Designing a Minibinder for a Bacterial PIN Domain

The binder covered a largely helical surface on a bacterial PIN domain-containing protein, where leucines, alanines and a proline lay among acidic residues and histidines. The starting design, a 68-residue minibinder, met this surface mainly with its first helix and touched it with its second.

Target sequence: MFPTQCDSRDAIARDRVKFKRVVFDTNVVLSALLFRSGSLAPLRRMWSSHACTPLVSAAMAEELLRALSYPKFRLNQHERDALLLEYLPHCEAVTVPSALPILPECRDANDRMVLALAVAANADALVTGDRDLLALDDRFVIPIIAPARFLKRS

Starting binder sequence: QRRKLSEAEQIMMLLIRIFFSFLEHKAEEAVRAGKSDEEIREIVEKAAEKYGRRLRRSFIEAARKELQ

Predicted structure:
């Protein structure tokens, strides 16, 4: 077997790099917190063990609070507080300047908020299941990775 | 003389509210389970120690940003 140049190998090498400071979109966080037997539940251990540091802005924290309050989840206040304490204390707070001018076009304000946070924080990765965000990976300065792929590399 | 809260300070204030609400809930659960006063104190103190160190770090970081 002949060792060859670094094209496909560069992509494979990126898969082995640990991501330390990571933005998780709200649906990924919700899934990890709400579904203890779900495929994203291992993220809770990664956060609490400091295998990675989740990044958050005040706007993202407020969105998470609102999402946990949706009636369909049937959570009382104590249950919401417990779930938030599994996540927010592990987060690094990041200020997102109003003058972040260069983001890919997206129609969803929540998607724009997540991209802005990733850029402002200089995140190592953005983890999302959103197909519209994942489609931006080849033209965004921060790697955009599906949750299953993130978990395999961790 | 007013200053607006930084994002780190906003998140810290939210965490403080959640932290005390969670400790109150832990105490209420222990009372309902019939725990002794000593057992309740131990349960609340362990929870406060575990989560309080995390909040302290965030508070120090927020204060440093304000001092430059």
């Amino acid at each position: 077997m002949f060792p060859t140049q670094c094209d496909s190998r560069d992509a494979i090498a990126r898969d082995r790099v640990k991501f330390k400071r990571v933005v998780f979109d709200t649906n990924v966080v919700l899934s990890a917190l709400l579904f203890r037997s779900g495929s994203l539940a291992p993220l809770r251990r990664m956060w609490s063990s400091h295998a990675c540091t989740p990044l958050v802005s005040a706007a993202m924290a407020e969105e998470l609070l609102r999402a946990l309050s949706y009636p369909k989840f049937r959570l009382n206040q104590h249950e919401r507080d417990a779930l938030l304490l599994e996540y927010l204390p592990h987060c690094e707070a990041v200020t997102v300047p109003s003058a972040l001018p260069i983001l890919p076009e997206c129609r969803d304000a929540n998607d724009r908020m997540v991209l802005a946070l990733a850029v402002a924080a200089n995140a190592d990765a953005l983890v999302t299941g959103d197909r519209d965000l994942l489609a931006l990976d080849d033209r965004f300065v921060i790697p955009i990775i599906a949750p299953a792929r993130f978990l395999k590399r961790s | 003389q007013r200053r607006k809260l930084s994002e780190a300070e906003q998140i810290m204030m939210l965490l403080i509210r959640i932290f005390f609400s969670f400790l109150e809930h832990k105490a209420e659960e222990a009372v309902r389970a019939g725990k002794s006063d000593e057992e309740i104190r131990e349960i609340v103190e362990k929870a406060a120690e575990k989560y309080g160190r995390r909040l302290r770090r965030s508070f120090i970081e927020a204060a440093r940003k304000e001092l430059q």

On the first helix, the binder's E7, Q10 and I11 gathered around the target's A58. Farther along, its L15 lay against the target's L88 and P89, its I18 and F22 against L85, and its H25 against H78. From the second helix, the binder's R54 reached the target's P89 and H90.

All structures here were modeled, so every effect on binding is a prediction, not a measurement. Each mutant was made from the incumbent, the best design so far, and compared with it. Replacements are always in the binder.

1. The replacement of R to K at position 3 left computed binding about the same. Neither basic side chain made lasting contact with the target from this loop position, and the starting design remained the incumbent.

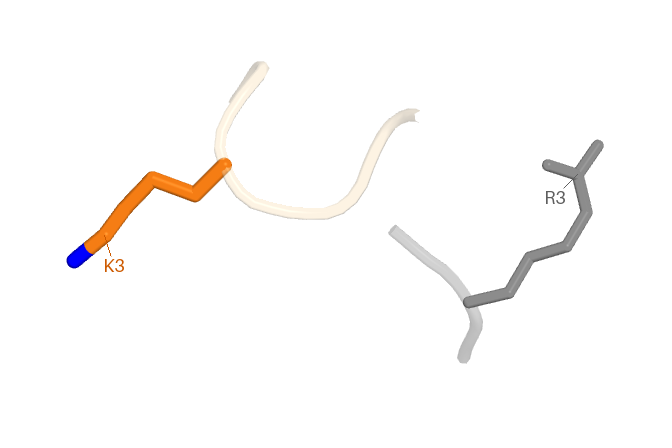
R to K at position 3, with the old binder laid onto the new pose, the old side chain gray and the new orange; target residues, blue in these close-ups, are too distant to appear. These views use one predicted model apiece and draw its polar contacts as dashes; a bond that most other predictions lack is treated as absent in the text.

2. A mutant with Q to H at position 10 and E to M at position 28 came out level in the prediction. H10 kept the contact with the target's A58 and added a hydrogen bond to its E62, while M28 lost a faint touch on the target's H78. The extra bond brought no net benefit, and neither replacement was kept.

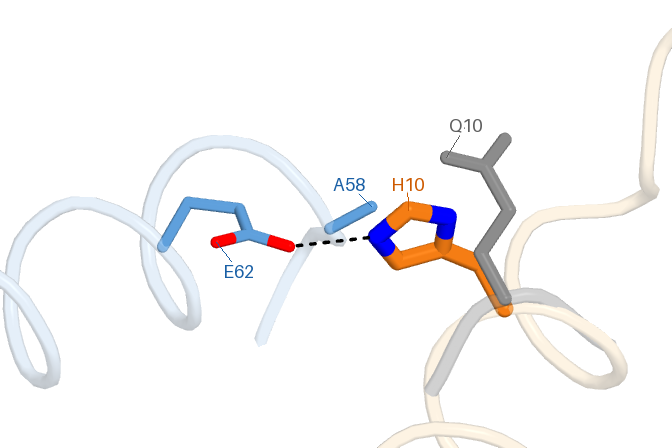
Q to H at position 10, with the target's A58 and E62.

3. Combining Q to N at position 10, I to L at 11, L to H at 15 and I to H at 18 was predicted to diminish binding. The mutant could not be placed reliably on the target and was discarded. The binder's L15 and I18 had covered the target's L84, L85, L88 and P89, a nonpolar patch that polar histidines probably suited poorly, though no single replacement could be blamed.

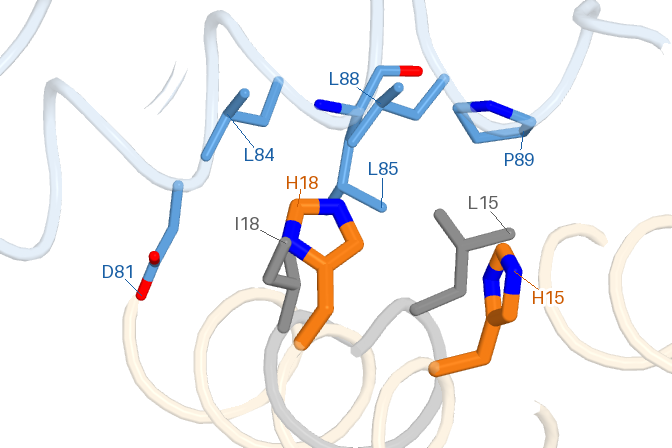
I to H at position 18 and L to H at 15, laid onto the earlier pose, with the target's D81, L84, L85, L88 and P89.

4. With F to W at position 19, computed binding held steady. The phenylalanine had only grazed the target's L85, and the tryptophan made no persistent contact. The incumbent stayed.

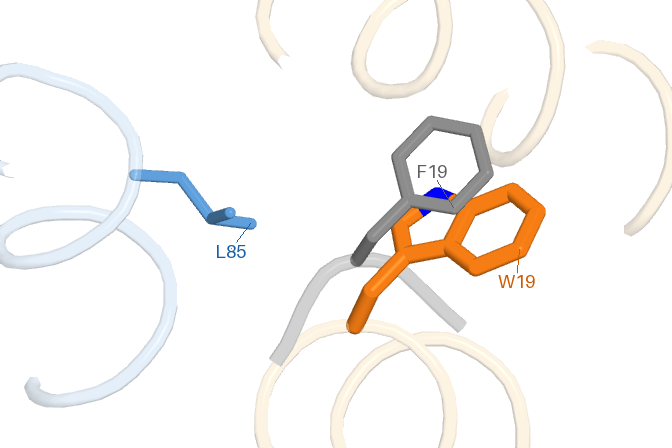
F to W at position 19, with the target's L85.

5. The mutant carrying I to W at position 18 was inferior by the score and was set aside. The isoleucine had nestled against the target's D81, L84 and L85, whereas tryptophan yielded no dependable model of the complex. Both residues are hydrophobic, so the likely problem was bulk.

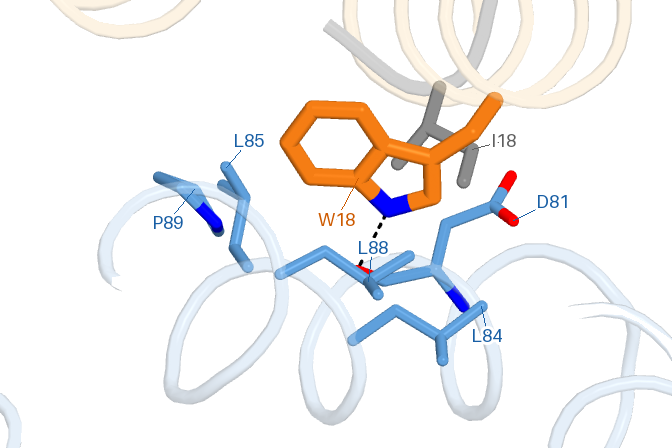
I to W at position 18, with the target's D81, L84, L85, L88 and P89.

6. On replacement of S to F at position 58, computed binding went up sharply. The serine, on the second helix, had made no stable contact, but the phenylalanine reached the target's P89 and C91. Aromatic rings sit well against proline, and this one probably buried nonpolar surface that had gone unused. Elsewhere, the binder's Y51 gained a hydrogen bond to the target's E86, while its I11 lost touch with the target's V56. This mutant became the incumbent.

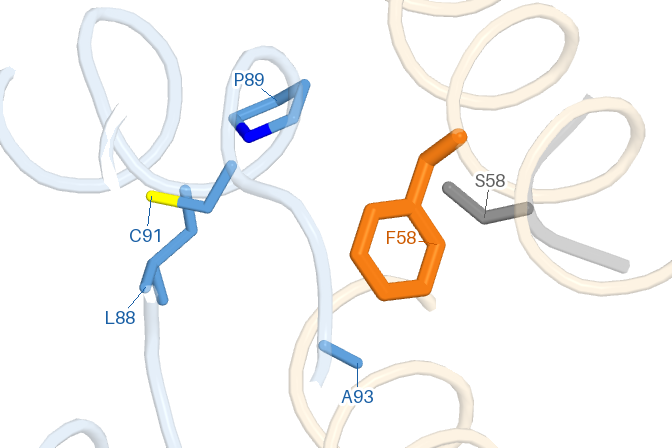
S to F at position 58, with the target's L88, P89, C91 and A93.

7. Pairing I to S at position 18 with E to T at position 29 put the mutant far behind in the prediction. S18 hydrogen-bonded to the target's D81 but no longer reached its L84 or L85. T29 gave up a marginal contact with the target's H78, and the binder's F22 and K26 lost contacts with D81 and H78, respectively. A hydrogen bond seemed poor compensation for uncovering the leucines, and the pair was dropped.

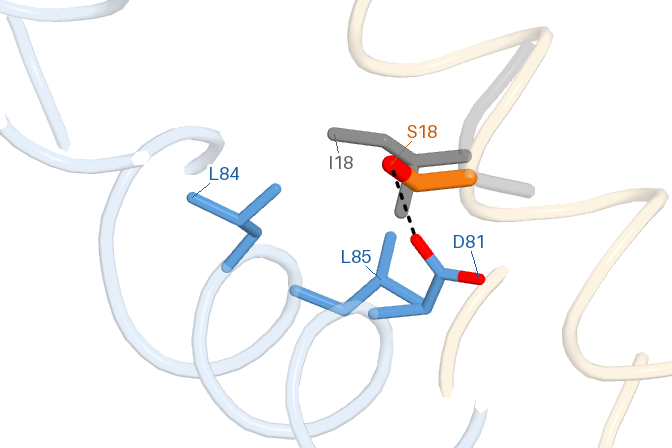
I to S at position 18, with the target's D81, L84 and L85.

8. The replacements A to K at position 8, E to L at 29, L to F at 55 and F to L at 58 were together predicted to diminish binding greatly. No trustworthy pose emerged, and none was retained. The first three positions had only brushed the target. Removing the ring that lay against the target's P89 and C91 was a plausible cause, but so was crowding by the larger residues at binder positions 8 and 55.

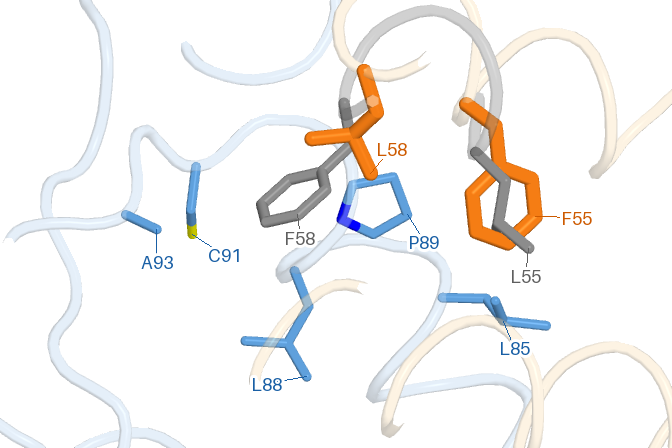
F to L at position 58 and L to F at 55, with the target's L85, L88, P89, C91 and A93.

9. Computed binding went down steeply with R to I at position 54 and L to R at position 55. In the incumbent, R54 formed a salt bridge with the target's E86, hydrogen-bonded to its L85 backbone and lay along its P89 and H90. Isoleucine could supply neither polar interaction, and the new arginine put a charge near the target's nonpolar L85 and P89. Either might explain the uncertain placement of this mutant, which was rejected.

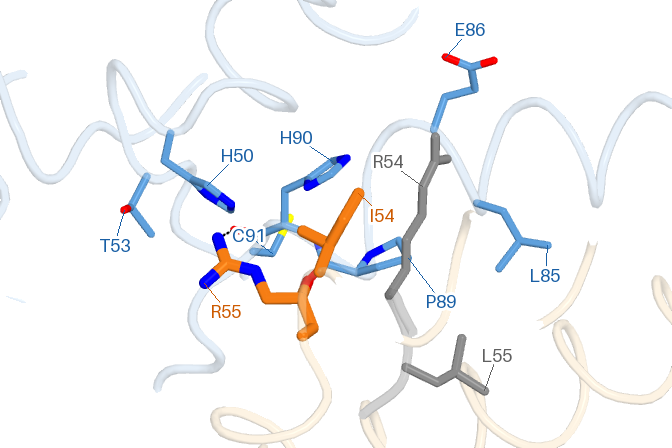
R to I at position 54 and L to R at 55, with the target's H50, T53, L85, E86, P89, H90 and C91.

10. The single replacement of F to W at position 58 came out behind in the prediction. Tryptophan hydrogen-bonded to the backbone of the target's C91 but lost the close nonpolar fit against P89 and C91. Among other shifts, the binder's L14 gained contact with the target's L88, while its F22 parted from the target's D81. The site apparently suited the smaller ring, and phenylalanine stayed.

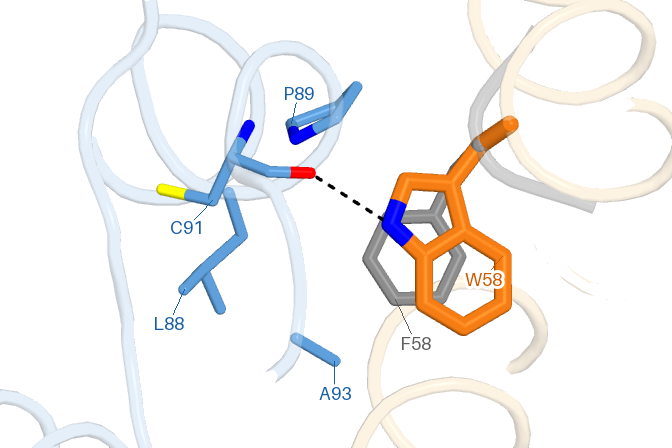
F to W at position 58, with the target's L88, P89, C91 and A93.

11. A mutant bearing E to K at position 7, Q to I at 10, F to S at 22 and H to F at 25 was far inferior by the score. It had no reliable pose and was not kept. The binder's E7 had hydrogen-bonded to the target's A58 backbone, and its F22 had spanned the target's H78, D81, A82 and L85. Reversing one charge and removing a broad ring may have loosened both ends of the interface, but the four effects could not be separated.

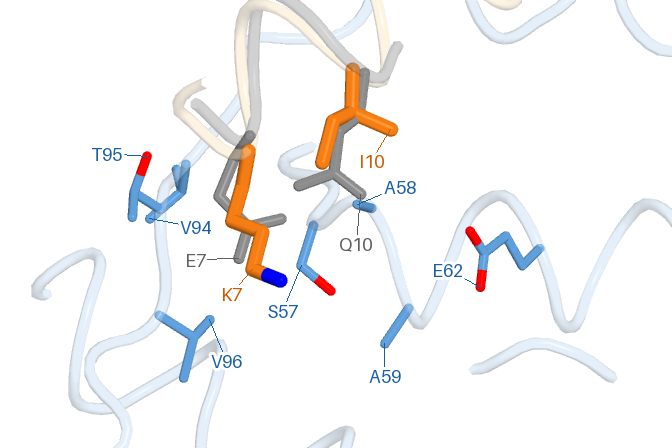
E to K at position 7 and Q to I at 10, with the target's S57, A58, A59, E62, V94, T95 and V96.

12. With I to W at position 11, computed binding went down markedly. Isoleucine had touched the target's A58 and A93; tryptophan reached its V56, A61, L88 and A93. However, both this position and the binder's Q10 lost contact with the target's A58, suggesting that the large ring displaced the helix. Despite its wider reach, the tryptophan was not adopted.

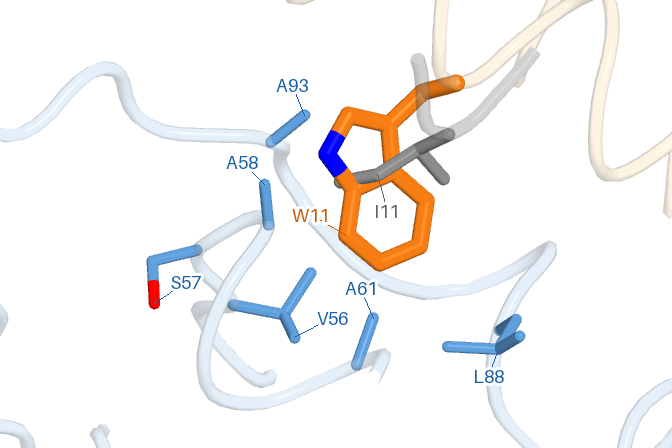
I to W at position 11, with the target's V56, S57, A58, A61, L88 and A93.

13. The combination of I to F at position 11 and I to H at position 18 also fell far behind in the prediction. Rings replaced both branched side chains, one facing the target's A58 and A93, the other its L84 and L85, and no convincing complex resulted. This agreed with the tryptophan mutants in suggesting limited room, and both isoleucines stayed.

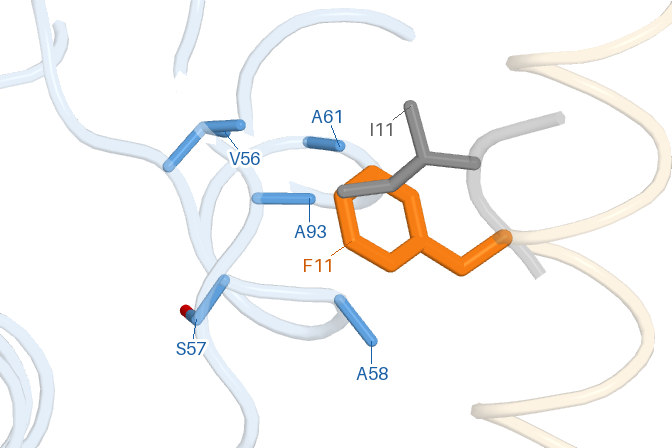
I to F at position 11, with the target's V56, S57, A58, A61 and A93.

14. A mutant with E to D at position 7 and K to E at position 65 was about equal by the score. D7 preserved the hydrogen bond to the target's A58 backbone and sat closer against that residue. E65 escaped the lysine's repulsion with the target's R21, but lost a bond to its A93 backbone and turned a salt bridge with its E92 into a repulsion. Gains and losses may have canceled, and the incumbent stood.

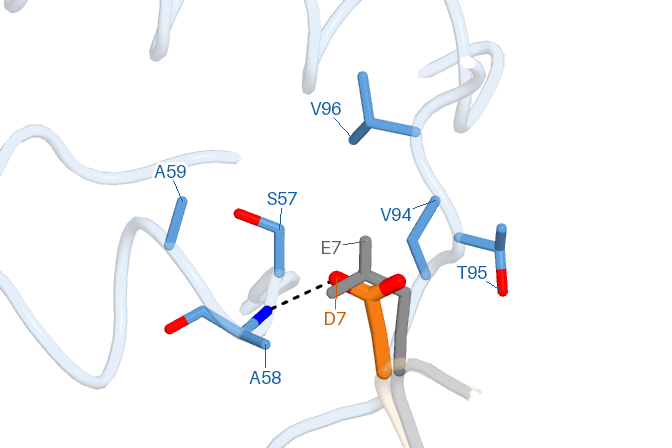
E to D at position 7, with the target's S57, A58, A59, V94, T95 and V96.

15. The replacement of A to I at position 63 was predicted to boost binding, and this mutant became the incumbent. Neither residue made sustained contact with the target, so the contacts did not explain the gain. Better packing within the binder was one possibility.

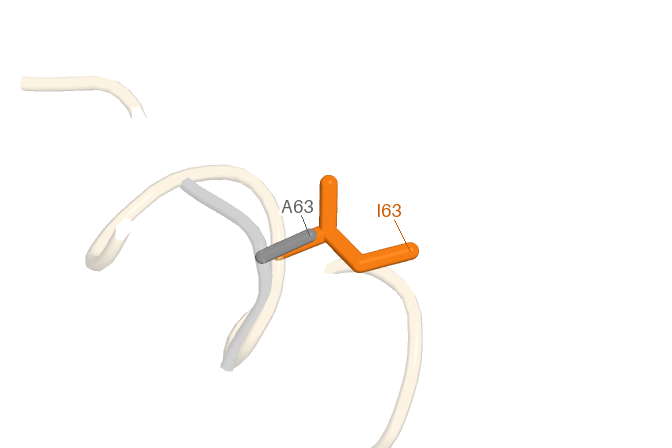
A to I at position 63, with no target residue near enough to be drawn.

16. Together, E to D at position 7 and F to Y at position 22 came out ahead in the prediction. D7 again lay against the target's A58, V94 and T95, keeping its backbone hydrogen bond. Y22 covered the same target residues as phenylalanine, with a hydroxyl that may have suited the partly polar surroundings of H78 and D81. The binder's F58 also gained contact with the target's A93. Neither replacement was tested alone, and both were carried forward.

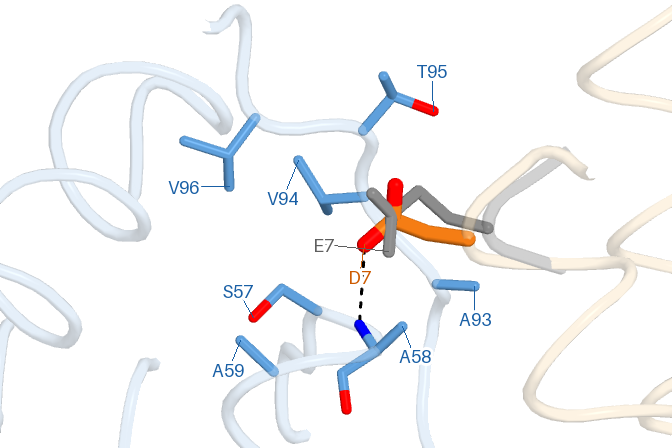
E to D at position 7, with the target's S57, A58, A59, A93, V94, T95 and V96.

17. With H to G at position 25, K to E at 26, E to R at 29 and E to R at 61, computed binding went up. G25 largely withdrew from the target's H78, while E26 and R29 each lay against that histidine and hydrogen-bonded to it. Position 61, previously out of contact, now bonded to the backbone of the target's H90 and C91 and rested against its E92. Long polar side chains seemed to suit these edges, although the credit belonged to the set. All four were kept.

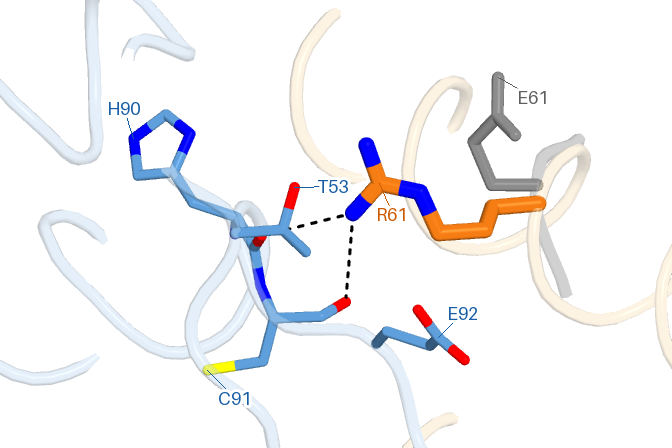
E to R at position 61, with the target's T53, H90, C91 and E92.

That mutant was the best design overall, far superior to the start by the score and with a confidently predicted interface. It combined the replacements from mutants 6, 15, 16 and 17.

Final binder sequence: QRRKLSDAEQIMMLLIRIFFSYLEGEAERAVRAGKSDEEIREIVEKAAEKYGRRLRRFFIRAIRKELQ

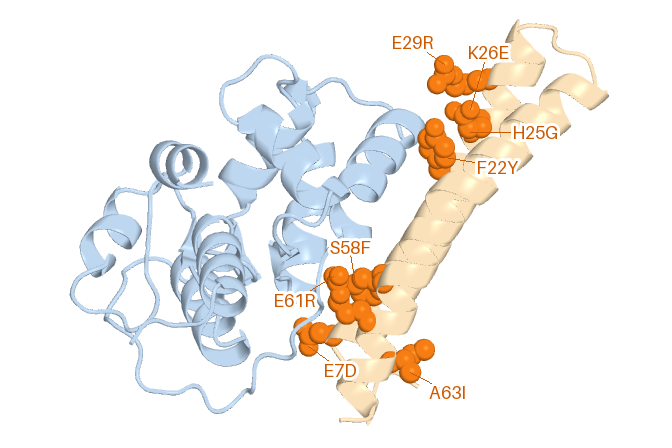
The final complex, with the target pale blue, the binder pale orange and the side chains that differ from the start as orange spheres.

For this target, the predictions favored a closely fitted nonpolar center. That meant isoleucine at binder position 11 beside the target's A58 and A93, isoleucine at 18 against its L84 and L85, and phenylalanine at 58 against its P89 and C91. The best design also kept leucine at 15 over the target's L88 and P89, and an aromatic ring at 22 over its A82 and L85.

Around that center, the favored designs used polar side chains: an acid at binder position 7 for the target's A58 backbone, arginine at 54 for its E86, arginine at 61 for its H90 and C91 backbone, and hydrogen-bonding residues at 26 and 29 for its H78. Support for these came from contacts and combined replacements only. The predictions argued against tryptophan at binder positions 11, 18 and 58, and against giving up nonpolar contact in the center for a single hydrogen bond.